Fitting a nanobody to a helical face of an Hpt domain

How can a binder cover exposed hydrophobic side chains while satisfying the charged and polar groups beside them? That is the problem posed by a largely helical site on this target, an Hpt domain-containing protein from Vibrionaceae. Nothing here is measured; both structures and outcomes are computed predictions.

Target sequence: MPELIQFYIIESKERVGIISKAEKEKDFQTLEFETHTLGSSALTLGNIALSAISREIELHCMQQQFDEALEKSALLPDIASKSFSALETRNAQGFTK

Starting nanobody: EVQLLESGGGEVQPGGSLRLSCAASGFTDRRSPMSWYRQAPGKQREWVSVVSHEGYTSYAESVKGRFTISRDNAKNTLYLQMSSLRAEDTAVYYCAKGDRVGRGYYPSYWGQGTLVTVKP

Predicted complex (target, then binder):
């Protein structure tokens, strides 16, 4: 359903915002939780790049590698933006067929 | 007791405007997205728009540029500003809310609806 992609994108944009705030505040509990959730939903929709970086950040948090978690978290917004744009384009093309 | 209560529906001429409201009460989950759906007589319910807690929005192609979704998190209220209304916008409009348990993307809760009629 086309709305599934839109709901995913809207929720994921908000989650990226929460992740960015958690990075700035060094809130590693929130960072771990939100990257876990983002990684799972991204994988379900085949958004491999976003899933992979989300999983990396989550693992760094779980292993208490906090500097690494922060470094990877800084890369997430750009990867997410590109991923969402690609999904929106693909979703729109599905309606033209 | 959770509740979604829509209001603001009515009759309007083509080209007119209406603002719908949806009051949410009793929910402990204040961060899930809220959305509008509509159902015209004899048709399946269709998605209209969604807004996240932080204000990210998306719209069905048929309403882009004419409808604006928003929410007031302090009042726990969802809005839909409708303009340039057309006959095909005639429908019962439903407020819907996600649930972070299970499939947090899709609506789990629905209001009873408010009727919008665009007269020919």
């Amino acid at each position: 359903m086309p709305e599934l992609i839109q709901f995913y994108i809207i929720e994921s944009k908000e989650r990226v915002g929460i992740i960015s705030k958690a990075e700035k505040e060094k809130d590693f509990q929130t960072l771990e939780f939100e990257t876990h959730t983002l990684g799972s939903s991204a994988l379900t929709l085949g958004n491999i790049a976003l899933s992979a970086i989300s999983r990396e950040i989550e693992l760094h948090c779980m292993q208490q590698q906090f500097d690494e978690a922060l470094e990877k978290s800084a890369l997430l917004p750009d990867i997410a933006s590109k991923s969402f744009s690609a999904l929106e384009t693909r979703n729109a093309q599905g309606f033209t067929k | 007791e959770v509740q979604l209560l829509e209001s603001g529906g009515g009759e309007v001429q083509p080209g007119g405007s209406l603002r719908l409201s949806c009051a949410a009460s009793g929910f402990t989950d204040r961060r899930s997205p809220m959305s509008w759906y509509r159902q015209a007589p004899g048709k399946q319910r269709e998605w209209v728009s969604v807004v996240s807690h932080e204000g990210y929005t998306s719209y069905a192609e048929s309403v882009k540029g004419r409808f604006t979704i928003s929410r007031d998190n302090a009042k726990n209220t969802l809005y839909l500003q409708m303009s340039s209304l057309r006959a095909e916008d005639t429908a019962v409009y439903y407020c819907a809310k996600g649930d972070r348990v299970g499939r947090g993307y899709y609506p789990s809760y629905w209001g009873q609806g408010t009727l919008v009629t665009v007269k020919p």

Residues are numbered sequentially along each chain, not by an antibody scheme. Each trial makes substitutions in the binder, working from the best design so far, and is compared with that design.

1. The starting design has no reliable predicted placement, so its contacts are unknown. In CDR3, is the effect of tyrosine 105 to histidine plus tyrosine 106 to lysine positive, negative or null? Result: Negative for predicted affinity, and the start is retained. The variant's placement is also uncertain, so contacts offer no explanation.

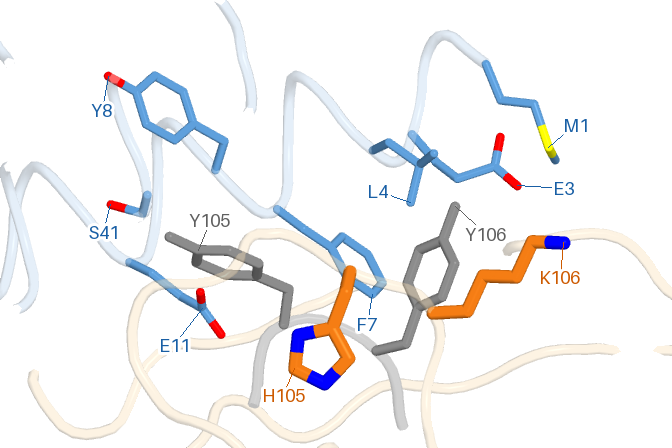
Tyrosine 105 to histidine and tyrosine 106 to lysine, with old side chains gray, new ones orange, and target residues including Glu3, Phe7 and Tyr8 blue. Only one of the repeated predictions is pictured each time, with dashes for its possible hydrogen bonds; a bond that most other predictions lack is treated as absent in the text.

2. The partners of binder Tyr56, in CDR2, are likewise unknown. Compared with the best design so far, does the tyrosine 56 to lysine version bind better? Result: No, predicted binding declines. A flexible cation replaces an aromatic ring, but neither structure is dependable enough to show why that matters.

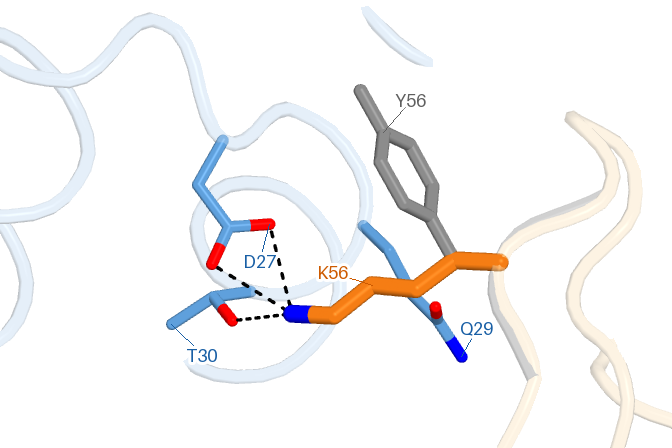
Tyrosine 56 to lysine, with the old binder overlaid on the new pose beside target Asp27, Gln29 and Thr30.

3. Binder Glu54 in CDR2 and Arg103 in CDR3 also lack assignable contacts. Does glutamate 54 to serine, with arginine 103 to glycine, improve or worsen binding? Result: It greatly improves predicted binding, and both substitutions carry forward. Binder Ser54 makes backbone and side-chain hydrogen bonds with target Glu14, while binder Gly103 has no consistent partner. Replacing a repelling carboxylate with a hydroxyl plausibly helps, though the two substitutions are not tested separately.

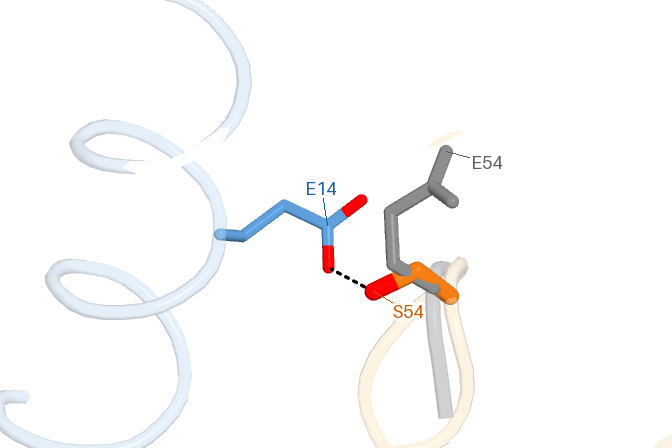
Glutamate 54 to serine, beside target Glu14.

4. Binder Val51 and His53, in CDR2, graze target Ile10 and Glu14 respectively, and binder Tyr106 rests against target Glu3. Do valine 51 to phenylalanine, histidine 53 to arginine and tyrosine 106 to asparagine make the binder less effective? Result: Yes, far less effective in the prediction. The variant cannot be placed reliably, and no single substitution can be blamed.

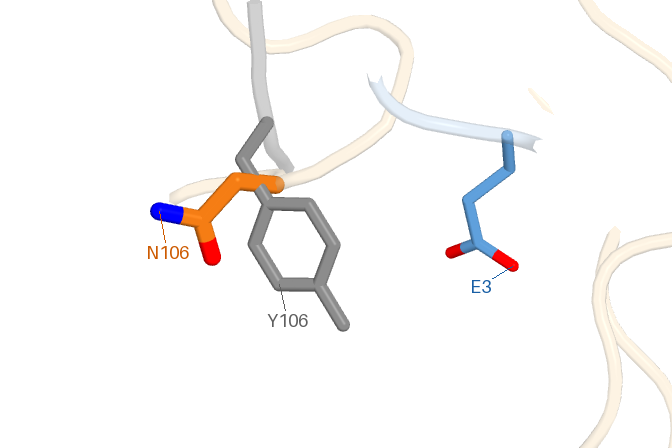
Tyrosine 106 to asparagine, overlaid on the earlier pose beside target Glu3.

5. Binder Ser52 hydrogen-bonds to target Glu14, binder Tyr56 lies across target Ile10, Lys13 and Glu14, and binder Tyr106 meets target Glu3. Can serine 52 to leucine, tyrosine 56 to glutamate and tyrosine 106 to histidine be made without losing binding? Result: No, binding is predicted to drop sharply. The placement becomes uncertain. Removing a hydrogen-bond donor and adding negative charge near target Glu14 may both contribute.

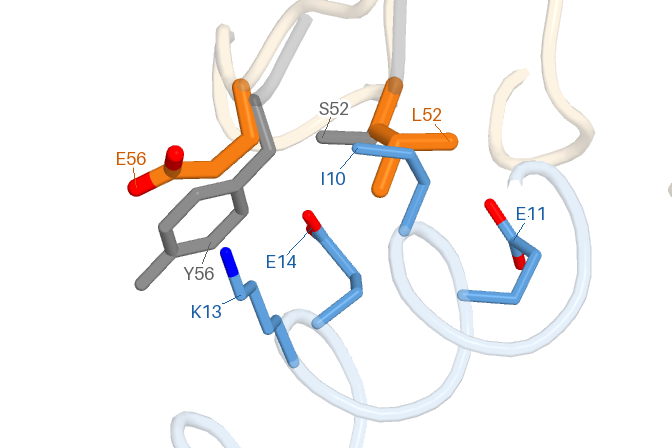
Serine 52 to leucine and tyrosine 56 to glutamate, overlaid on the earlier pose near target Ile10, Lys13 and Glu14.

6. Binder Pro33, in CDR1, sits against target Glu11, and binder Ser54 hydrogen-bonds to target Glu14. Is the effect of proline 33 to arginine plus serine 54 to lysine positive, negative or null? Result: Strongly negative for predicted affinity. No dependable complex emerges. Cations might seem suited to these glutamates, but long side chains may not fit where compact ones do.

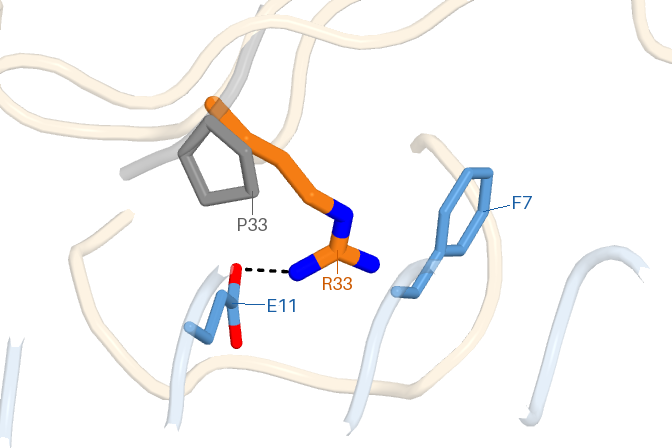
Proline 33 to arginine, with target Phe7 and Glu11.

7. Binder Ser58, in CDR2, hydrogen-bonds to target Gln6 and touches target Ile10. Binder Tyr56 covers target Ile10, Lys13 and Glu14, and binder Tyr106 meets target Glu3. Does a version with tyrosine 56 to tryptophan, serine 58 to tyrosine and tyrosine 106 to arginine bind better? Result: No, predicted binding declines steeply. With no trustworthy placement, crowding by the larger rings is only a guess.

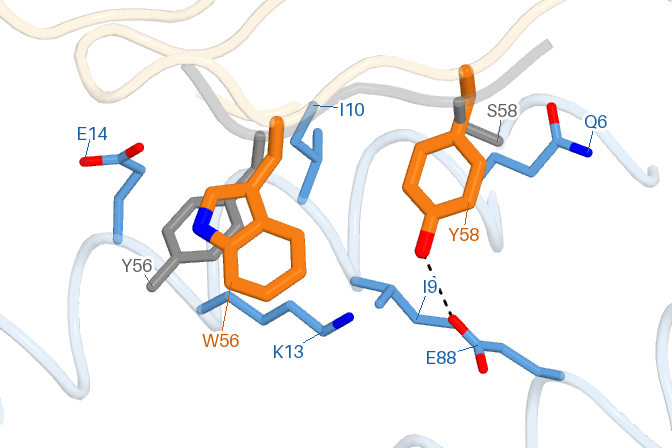
Serine 58 to tyrosine and tyrosine 56 to tryptophan, with target Gln6, Ile10, Lys13 and Glu14.

8. Binder Val50, in CDR2, presses against target Phe7. Does valine 50 to isoleucine improve or worsen binding? Result: It worsens predicted binding, so valine stays. The isoleucine still meets target Phe7, and binder Tyr106 now reaches that ring too. These contacts do not explain the loss, though the extra carbon may strain a snug fit.

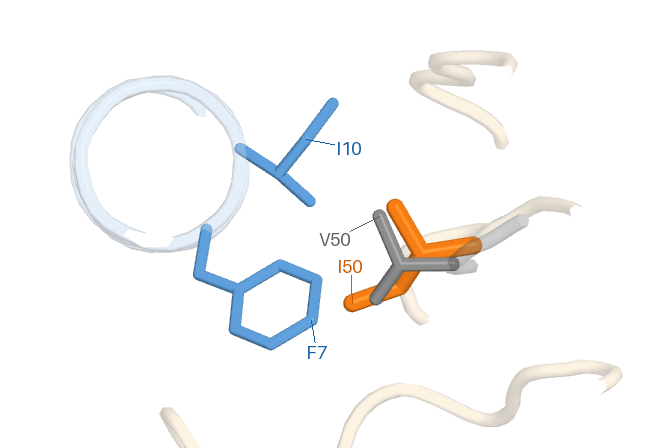
Valine 50 to isoleucine, with target Phe7 and Ile10.

9. Binder Ser54 bonds to target Glu14, while binder Tyr105 nestles against target Phe7, Tyr8 and Ser41, hydrogen-bonding to that serine. Do serine 54 to histidine and tyrosine 105 to histidine make the binder less effective? Result: Yes, it is predicted to be much less effective. Its position is no longer well defined, and either substitution could be responsible.

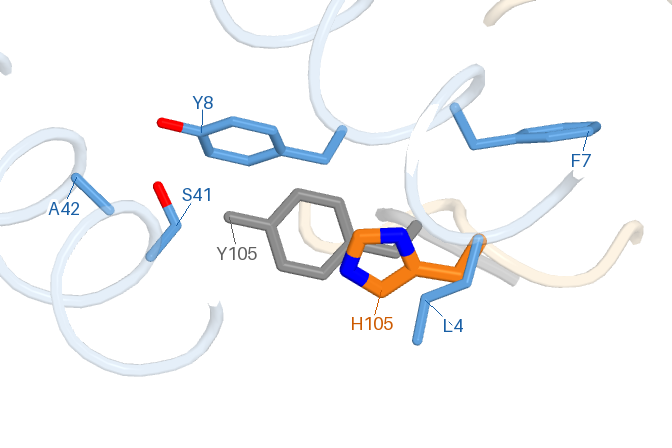
Tyrosine 105 to histidine, with target Leu4, Phe7, Tyr8 and Ser41.

10. Starting from those same contacts, can serine 54 to tyrosine and tyrosine 105 to leucine be made without losing binding? Result: No, a large drop is expected. The variant has no reliable placement. The ring at position 54 may be too bulky to bond as serine does, although the leucine could also contribute.

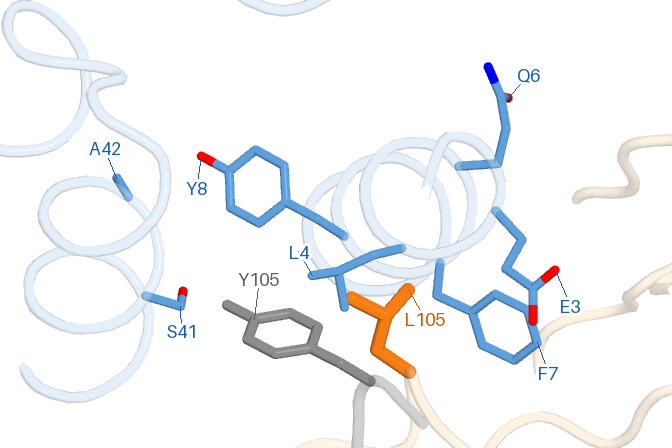
Tyrosine 105 to leucine, overlaid on the earlier pose near target Gln6, Phe7, Tyr8 and Ser41.

11. Binder His53 only brushes target Glu14, the hydrogen-bond partner of binder Ser54. Is the effect of histidine 53 to phenylalanine plus serine 54 to leucine positive, negative or null? Result: Negative for computed affinity. Both new residues make backbone hydrogen bonds to target Glu14, and the leucine leans against it. The serine hydroxyl's bond is gone, which may account for the decline.

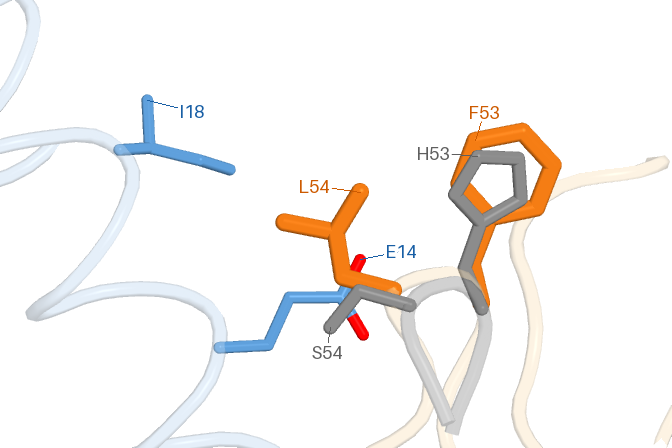
Serine 54 to leucine and histidine 53 to phenylalanine, with target Glu14 and Ile18.

12. In the best design so far, Ser54 still holds target Glu14, and binder Tyr105 meets target Phe7, Tyr8 and Ser41. Does a version with serine 54 to lysine and tyrosine 105 to leucine bind better? Result: No, modelled binding declines greatly. The placement is again uncertain. Both substitutions appear in earlier losing combinations, but neither appears alone.

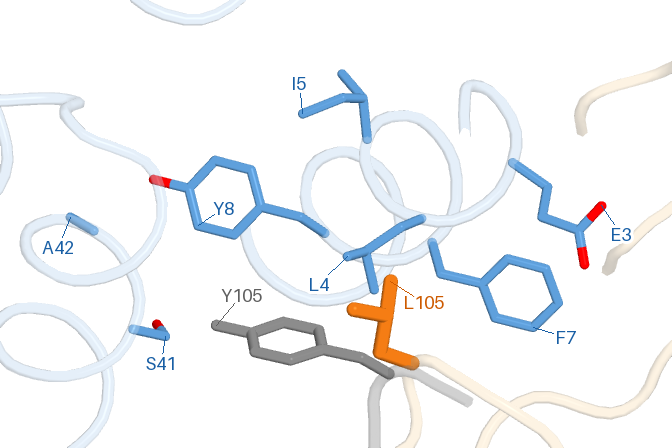
Tyrosine 105 to leucine, overlaid on the earlier pose near target Leu4, Phe7, Tyr8 and Ser41.

13. Binder Pro33 touches target Glu11, binder His53 skims target Glu14, and binder Gly98, in CDR3, has no lasting contact. Do proline 33 to leucine, histidine 53 to tyrosine and glycine 98 to isoleucine improve or worsen binding? Result: They improve predicted binding, and all three carry forward. Binder Leu33 and Ile98 both reach target Phe7, which binder Pro107 releases, and the leucine also meets target Glu11. New hydrogen bonds join the binder's Tyr53 backbone, Arg100 and Tyr105 to target Glu14, Ser41 and Glu11 respectively. Better burial of the phenylalanine may contribute.

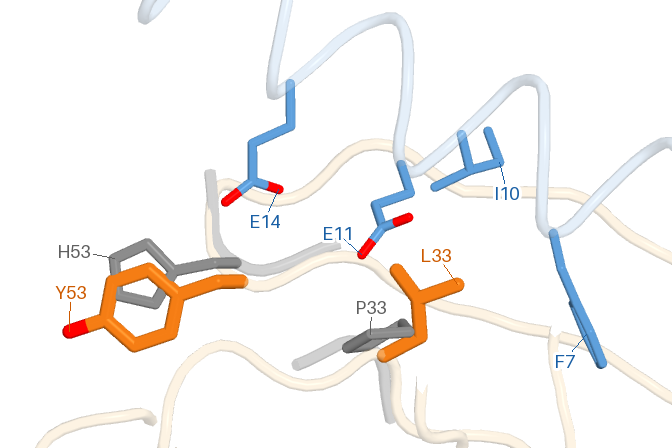
Proline 33 to leucine and histidine 53 to tyrosine, with target Phe7, Ile10, Glu11 and Glu14.

14. Target Glu14 has a salt bridge with binder Arg31, in CDR1, and hydrogen bonds with binder Ser54. Binder Ser58 bonds to target Gln6 and touches target Ile10. Do arginine 31 to leucine, serine 54 to methionine and serine 58 to isoleucine make the binder less effective? Result: Yes, far less, by prediction. The leucine finds no steady partner. The other two keep their neighbours but lose the hydroxyl bonds, and binder Tyr53 loses its backbone bond. Extra contact with target Ile10 apparently cannot repay these polar losses.

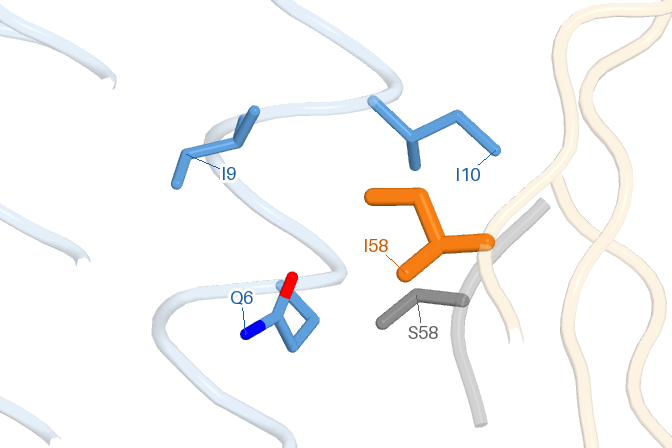
Serine 58 to isoleucine, with target Gln6, Ile9 and Ile10.

15. Binder Thr57, in CDR2, grazes target Ile10. Binder Tyr105 lies against target Leu4, Phe7, Tyr8 and Glu11 and hydrogen-bonds to target Glu11 and Ser41. Can threonine 57 to isoleucine and tyrosine 105 to alanine be made without losing binding? Result: Yes, predicted binding holds about steady, though neither is kept. Both new side chains make only faint contact. Binder Leu33, Tyr37 and Tyr106 gain contacts with target Ile10, Phe7 and Leu4 respectively, perhaps compensating for the missing ring.

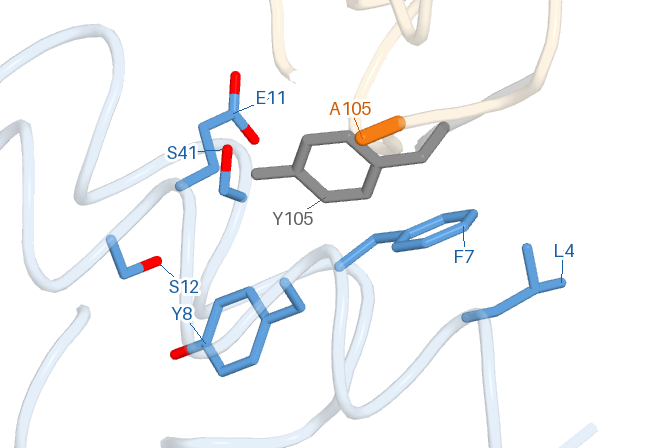
Tyrosine 105 to alanine, with target Leu4, Phe7, Tyr8, Glu11 and Ser41.

16. Binder Leu33 contacts target Phe7 and Glu11. Is the effect of leucine 33 to proline positive, negative or null? Result: Positive for predicted affinity, and proline is kept. It touches only target Glu11, but binder Ser35 and Tyr37 now meet target Phe7, and binder Val50 reaches target Ile10. Binder Tyr53, Ser58 and Tyr105 give up some contact. The compact proline may let its neighbours settle closer. This reversal suggests that the gain in trial 13 comes from position 53, position 98 or both.

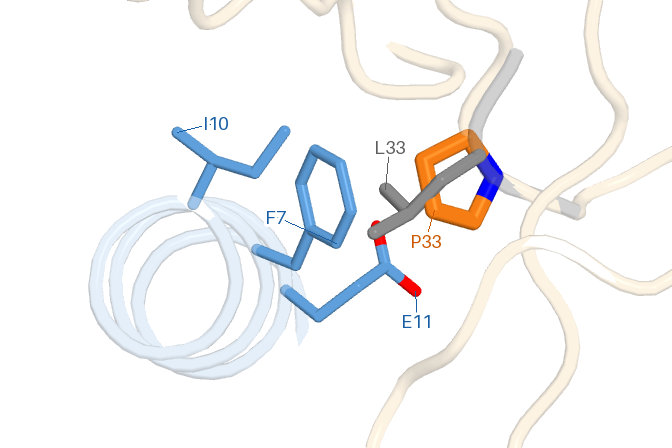
Leucine 33 to proline, with target Phe7, Ile10 and Glu11.

17. Binder Val51 makes only glancing contact with target Ile10. Does valine 51 to isoleucine improve or worsen binding? Result: Neither; the prediction looks neutral, and valine stays. The isoleucine's contact is just as marginal, probably leaving little to gain or lose.

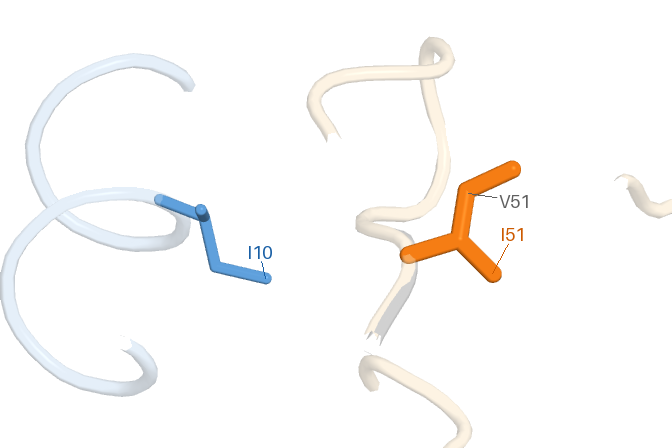
Valine 51 to isoleucine, beside target Ile10.

The best design overall comes from trial 16. It ranks far above the start, has a confidently predicted interface, and differs from the start by carrying Tyr53, Ser54, Ile98 and Gly103.

Final sequence: EVQLLESGGGEVQPGGSLRLSCAASGFTDRRSPMSWYRQAPGKQREWVSVVSYSGYTSYAESVKGRFTISRDNAKNTLYLQMSSLRAEDTAVYYCAKIDRVGGGYYPSYWGQGTLVTVKP

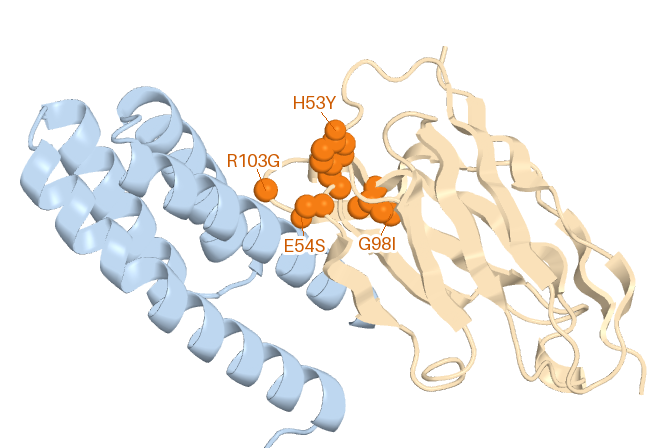
The final complex, with the target pale blue, the binder pale orange, and side chains that differ from the start as orange spheres.

The predictions favor close hydrophobic cover for target Phe7, supplied by binder Val50, Ile98 and the framework aromatics Tyr37 and Trp47. Alongside, binder Tyr56 spans target Ile10, Lys13 and Glu14, and compact binder Pro33 meets target Glu11. In CDR3, Arg100 and the Gly103 backbone hydrogen-bond around target Ser41. Binder Tyr105 makes broad contact, yet alanine is tolerated there in one combination.

They also favor small hydroxyl side chains: binder Ser52 and Ser54 for target Glu14, and binder Ser58 for target Gln6. Bulky or charged replacements for these serines look best avoided, although that evidence comes entirely from combined substitutions. Single substitutions argue against lysine at binder position 56, isoleucine at 50 and leucine at 33.